Client: My target is a DUF1828 domain-containing protein from Lactobacillus.

Target sequence: MFDTEKMKKIYFEWIDKKIQFVPSKTKDYLTITTPFLDMYNDYIELVVFKGKGTEYVISDDGYTLDELGLLDIELNKKSKRSKYFRSILLNFGVKESDGELIIEFDDLNEFPDAQNRLTQCMLQVFDLLQTSKNNVIQYFKEDVTN

Starting minibinder: MEDPDDEDEALSAINSDIREIRFRIRRLEYAMSDRKESGPDIAEAIRAAIAELRAAEKERRELRARRER

This is the structural model for those sequences.
Amino acid sequence: MFDTEKMKKIYFEWIDKKIQFVPSKTKDYLTITTPFLDMYNDYIELVVFKGKGTEYVISDDGYTLDELGLLDIELNKKSKRSKYFRSILLNFGVKESDGELIIEFDDLNEFPDAQNRLTQCMLQVFDLLQTSKNNVIQYFKEDVTN
Amino acid sequence: MEDPDDEDEALSAINSDIREIRFRIRRLEYAMSDRKESGPDIAEAIRAAIAELRAAEKERRELRARRER
């Protein structure tokens, strides 16, 4: 018999410790450090700031596209990788804006979903960077059904 | 010579620098799109900040490559 309420409490207490929210002291933005890892085993960091026409923007701070450019992936061409990259963005409702991957929103209640979608988008793009290692099984095990 | 923890601290510092530079670029771009600011001075500030960003991104890539060796 599972103690559902205790299991839920343990999980939320763990995640609360693992995600760090650090506001800028002199600037109007928030840094979020997540427990999710990029391809270098570094924690994924996101930023939240006020948009031009929206109350909030959550962004990867340009990290993903900088890494893609470093690995010689040509995103502005009509290559299969470029098309797949664009389909990933579309799947998660993520925009590319001036080298950043972003989600814009007005209602703070959208924030948990926006953070999750942007993080998942980044993780899937990182897998694209590893397709040259010929690990096709990881692609087939990626199930987007939620 | 250098401690592996020093490399992680350097990466953290450069990531912080990049966040600050990108925030500055966003603010300058907002000021340019408003009717308030003149184009030449802000355009020059944006170009300088973008050059700073590219240098910081290059430094991060080089530092990460050294760590991965």

Consultant: Every structure and outcome here is a computed prediction, untested by experiment.

Client: The binder's Arg19 pairs with target Glu45 and touches Tyr29, Thr31 and Val47; its Phe23 meets Asp28 and Tyr29, and its Glu57 adjoins Asp66. Could R19H/F23R/E57H boost binding?

Consultant: No, predicted binding falls sharply, with no reliable pose. Histidine, shorter and mostly neutral, may not sustain Arg19's salt bridge.

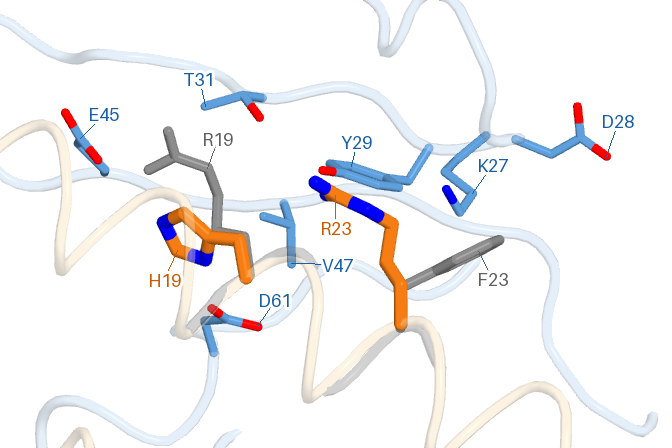
R19H/F23R overlaid on the earlier pose near target Tyr29 and Glu45, with old side chains gray, new ones orange and target residues blue. In every panel, a dashed line is a polar contact in that particular model; a bond that most other predictions lack is treated as absent in the text.

Client: Binder Arg26 pairs with target Asp61 and Glu100 beside Phe49; binder Arg64 pairs with Asp42 and Glu67 beside Tyr40 and Tyr63. In which direction does R19M/R26K/R64Y push binding?

Consultant: Steeply downward in the prediction, leaving placement uncertain. Two positive charges disappear, and lysine may bridge acids less well than arginine's forked tip.

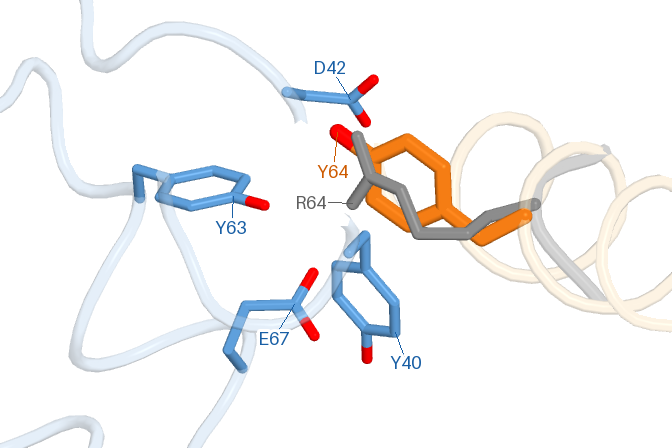
R64Y overlaid on the earlier pose near target Asp42, Tyr63 and Glu67.

Client: Binder Tyr30 rests against target Gly51 and Lys52. Would ordering F23A/R26M/Y30Q give me a better binder?

Consultant: No, a much worse one is expected, without a dependable pose. Losing two rings and Arg26's charge could each contribute.

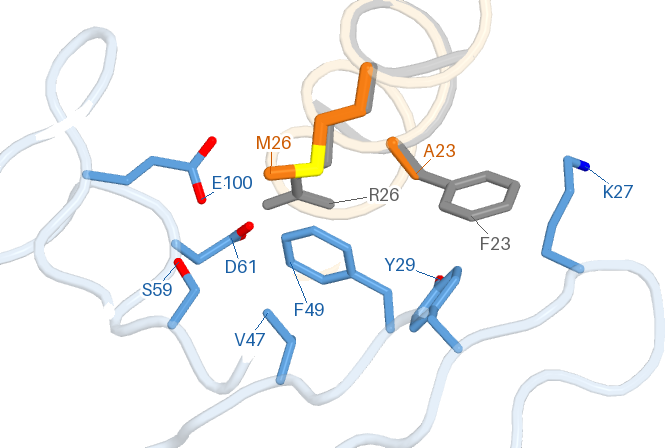
R26M/F23A overlaid on the earlier pose near target Tyr29, Asp61 and Glu100.

Client: Binder Arg60 pairs with target Asp66 and leans on Tyr63. How does R26V/R60P affect the favourability of binding?

Consultant: The predicted favourability plunges, and no clear pose emerges. Neither replacement forms salt bridges, and proline may disrupt the second helix.

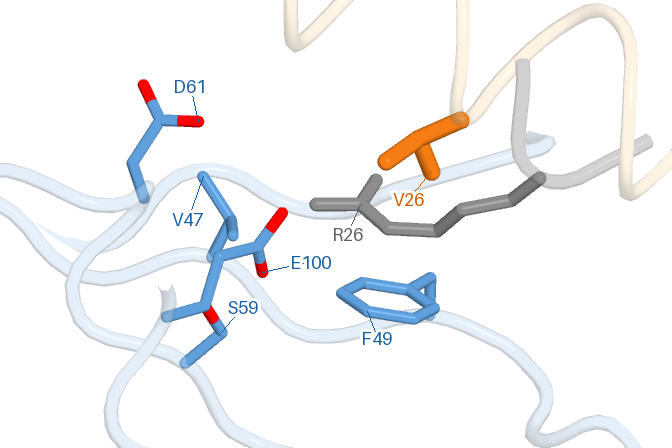
R26V near target Phe49, Asp61 and Glu100.

Client: Binder Glu29, like Glu57, faces a like charge, target Asp98. True or false: E29N/Y30W/E57D changes binding very little.

Consultant: True, as modelled. Binder Asn29 makes no lasting contact, Trp30 adds target Phe49, and Asp57 still faces Asp66. Contacts shift elsewhere, so gains and losses may cancel.

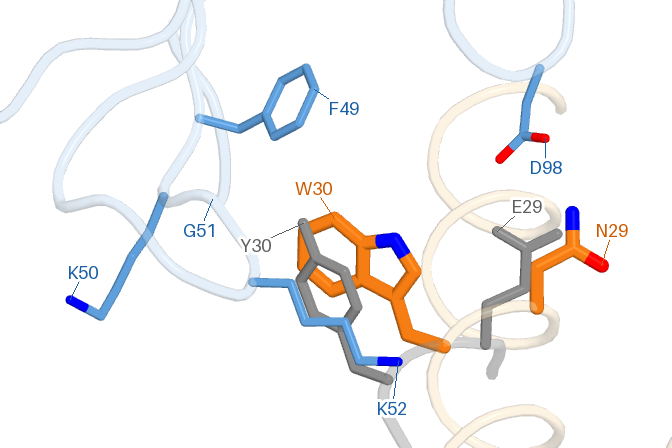
Y30W/E29N near target Phe49, Lys52 and Asp98.

Client: The binder's final residue, Arg69, makes no lasting contact. Could F23Y/R69Q boost binding?

Consultant: No, predicted binding stays about level. Binder Tyr23 covers target Asp28 and Tyr29 as phenylalanine did, suggesting either ring serves; Gln69 stays free.

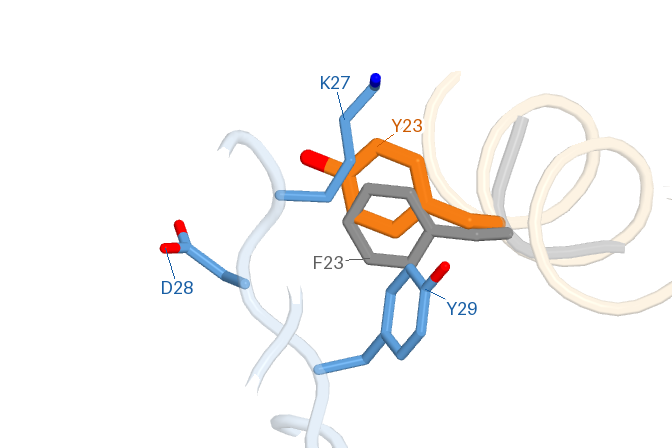
F23Y near target Asp28 and Tyr29.

Client: Binder Arg22 hydrogen-bonds to target Asp61's backbone and pairs with Glu100. Which way does R22N/R26M push binding?

Consultant: Far downward, by prediction, with no trustworthy pose. This acidic patch loses both arginine partners, a plausible cause.

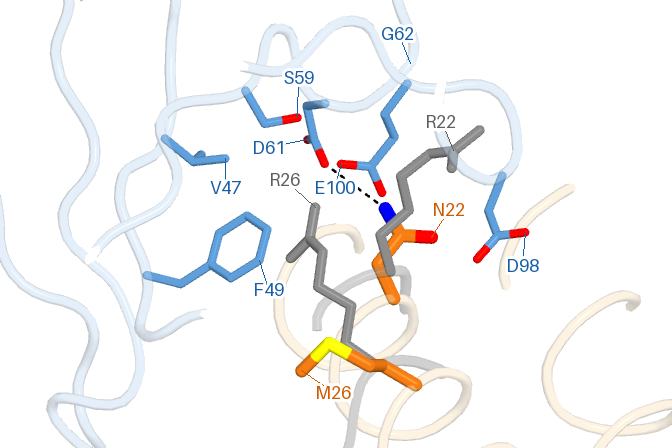
R22N/R26M near target Asp61 and Glu100.

Client: Binder Glu20 touches and hydrogen-bonds to target Tyr29. Would E20T/E57K give me a better binder?

Consultant: No, the forecast is much worse, and placement is doubtful. Threonine may fall short of Tyr29. Lysine should complement target Asp66, so charge alone doesn't explain this.

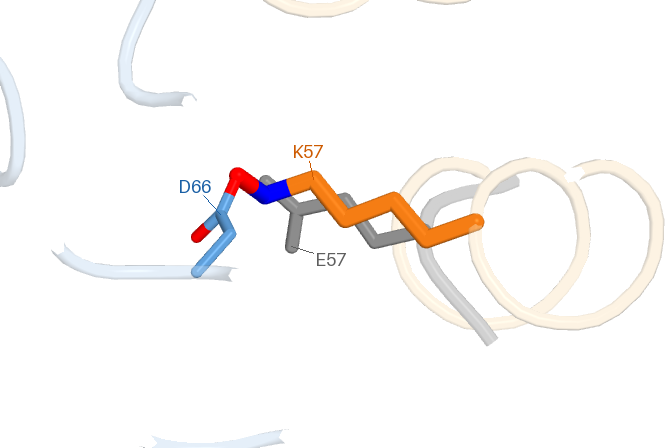
E57K near target Asp66.

Client: Binder Arg61 pairs with target Asp66 and touches Leu70. How does E57V/R61K affect favourability?

Consultant: It is essentially unaffected in the prediction. Binder Val57 touches Asp66, while Lys61 keeps only Leu70, and Arg22 switches its salt bridge from Glu100 to Asp66. Relieved repulsion may offset Arg61's lost pairing.

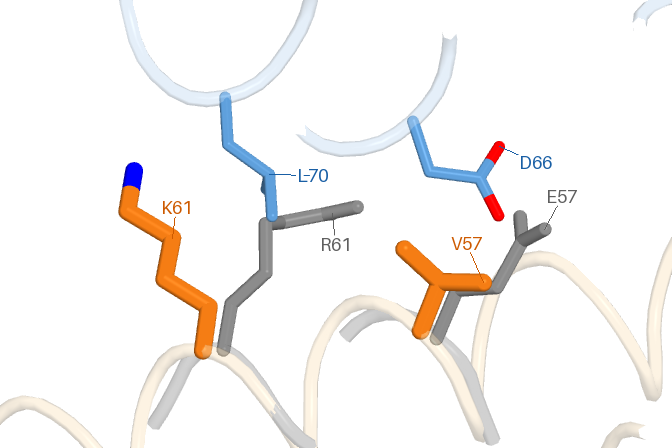
R61K/E57V near target Asp66 and Leu70.

Client: Binder Arg67 pairs with target Asp42. True or false: E57Q/R67Q changes binding very little.

Consultant: False; predicted binding deteriorates badly, and the pose is unresolved. Since binder position 57 has tolerated a neutral residue, I suspect the lost Asp42 pairing.

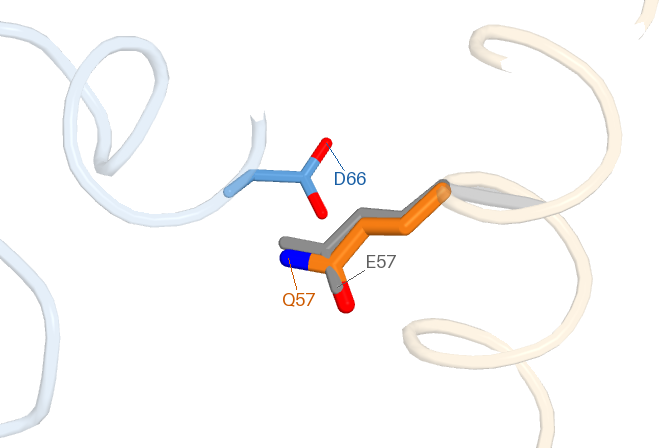
E57Q near target Asp66.

Client: Could F23M/R26L/R67E, replacing that ring and two acid-paired arginines, boost binding?

Consultant: No, a large drop is predicted, with no credible pose. Binder Glu67 could repel target Asp42, and leucine cannot pair with Asp61 or Glu100.

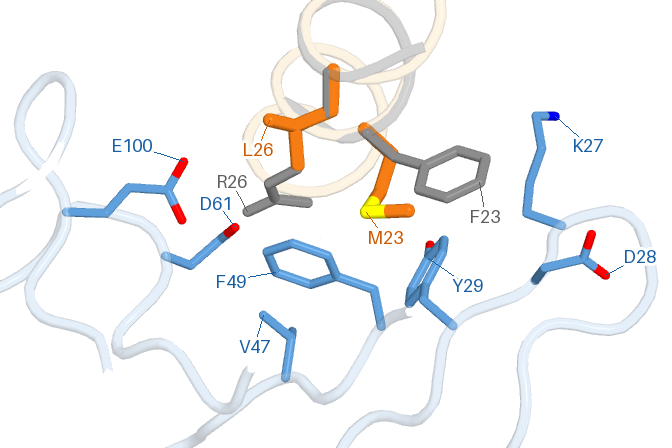
R26L/F23M overlaid on the earlier pose near target Tyr29, Phe49 and Asp61.

Client: Binder Ala56 has no stable target contact. In which direction does E20D/A56L/R60L push binding?

Consultant: Sharply downward, as computed, with placement unsettled. Losing binder Arg60's bridge to target Asp66 may matter, though no replacement is isolated.

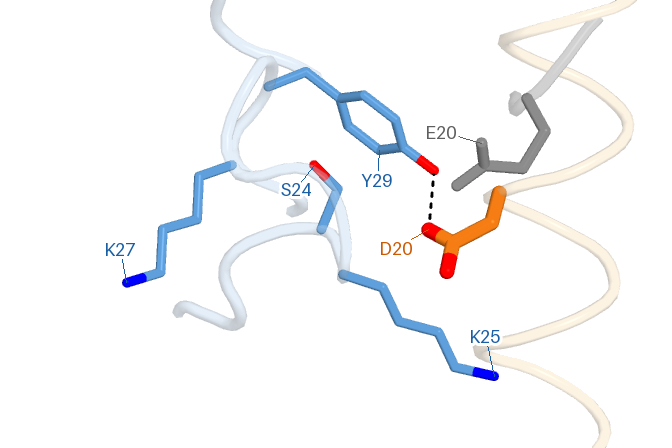
E20D near target Lys27 and Tyr29.

Client: Would E57D/R67M, opposite target Asp66 and Asp42 respectively, give me a better binder?

Consultant: No, a far worse one is predicted, lacking a convincing pose. E57D was tolerated earlier, which again points toward losing binder Arg67.

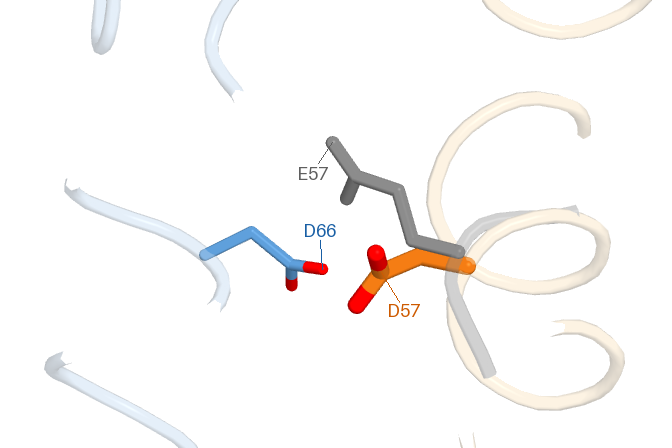
E57D overlaid on the earlier pose near target Asp66.

Client: Binder Arg60 and Arg64 both touch target Tyr63. How does R60F/R64I affect favourability?

Consultant: It goes far down in the prediction, leaving the pose undetermined. Hydrophobic side chains might cover that ring but cannot pair with the surrounding acids.

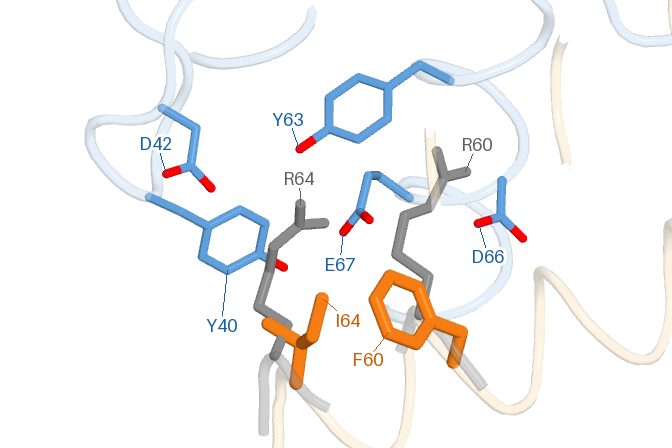
R64I/R60F overlaid on the earlier pose near target Asp42, Tyr63 and Asp66.

Client: Binder Ile50, in the second helix, has no steady partner. True or false: E20D/I50R changes binding very little.

Consultant: False; predicted binding improves, and this becomes the working design. Binder Asp20 keeps the hydrogen bond to target Tyr29, and Arg50 pairs with Asp98. That added bridge plausibly helps, though the replacements come together.

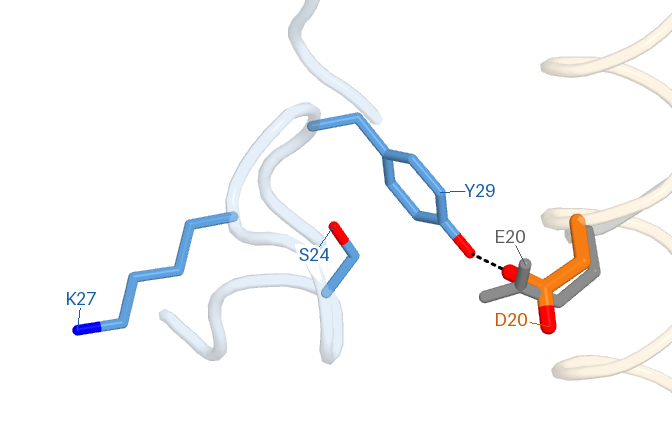
E20D near target Lys27 and Tyr29.

Client: Binder Ser16 grazes target Tyr29, Pro40 has no lasting contact, and Tyr30 now also hydrogen-bonds to Lys52's backbone. Could S16E/Y30W/P40A boost binding over the working design?

Consultant: Yes, a boost is predicted, and all three carry forward. Binder Glu16 pairs with target Lys25, Trp30 lies along Lys50, Gly51 and Lys52, and Ala40 stays free. Binder Asp34 also pairs with Lys52, while Arg61 leaves Leu70. The new bridges may contribute, since the earlier Y30W variant stayed level.

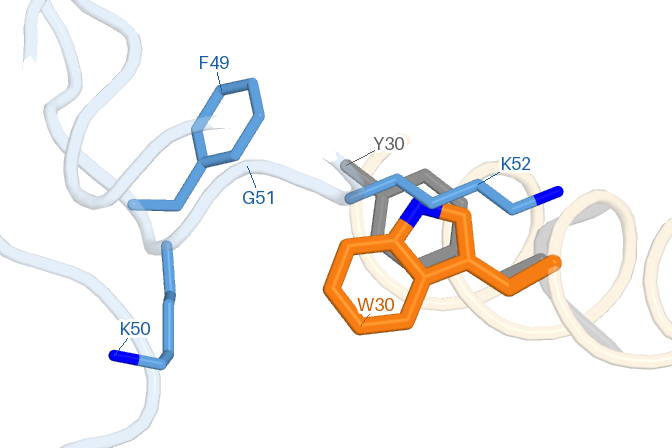
Y30W near target Lys50, Gly51 and Lys52.

Client: Binder Phe23 still meets target Asp28 and Tyr29, while neighbouring Arg24 has no steady partner. Which way does F23Y/R24D push binding?

Consultant: Upward, by prediction, so both are kept. Binder Asp24 pairs with target Lys27, which Tyr23 and Asp20 now also touch. The earlier F23Y variant stayed level, so the charge reversal beside that lysine seems the likelier cause.

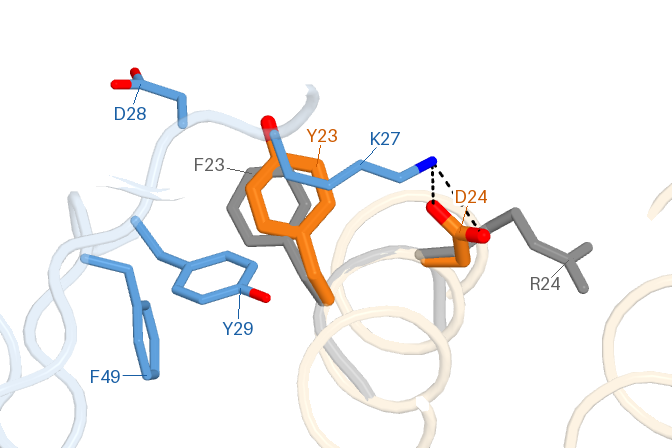
F23Y/R24D near target Lys27, Asp28 and Tyr29.

Client: Which design is best overall?

Consultant: This last one, combining S16E/E20D/F23Y/R24D/Y30W/P40A/I50R. It is predicted to bind far better than the start, with a confidently modelled interface.

Final sequence: MEDPDDEDEALSAINEDIRDIRYDIRRLEWAMSDRKESGADIAEAIRAARAELRAAEKERRELRARRER

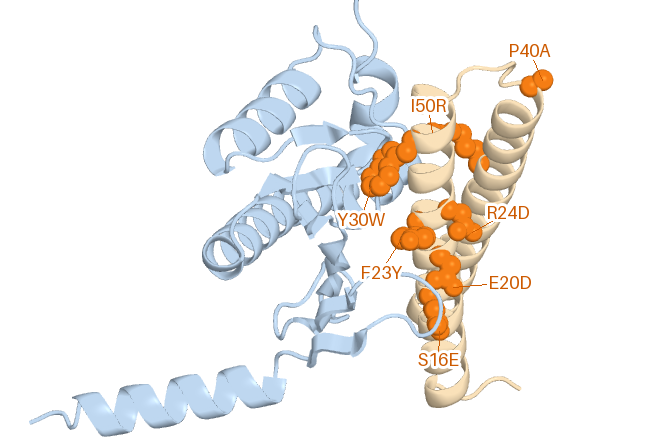
The final complex, with the target pale blue, the binder pale orange and changed side chains as orange spheres.

Client: What does this target want from a binder?

Consultant: The predictions favor arginines facing its acids: binder 19 at Glu45, 22 and 26 at Asp61 and Glu100, 50 at Asp98, 60 at Asp66, and 64 and 67 at Asp42. Near its lysines they favor acids: binder 24 at Lys27 and 34 at Lys52. Binder 16 is less certain, as its Lys25 bridge is absent from the final model.

They also favor an acid at binder 20 to hydrogen-bond to target Tyr29, and aromatic rings at 23 and 30 against the target's loops. Binder 29, 57 and 61 tolerate some changes. Avoid proline within the contacting helices, and avoid replacing the arginines at 19, 22, 26, 60, 64 or 67: every variant doing so is predicted to bind far worse, although each changes several residues, leaving individual contributions uncertain.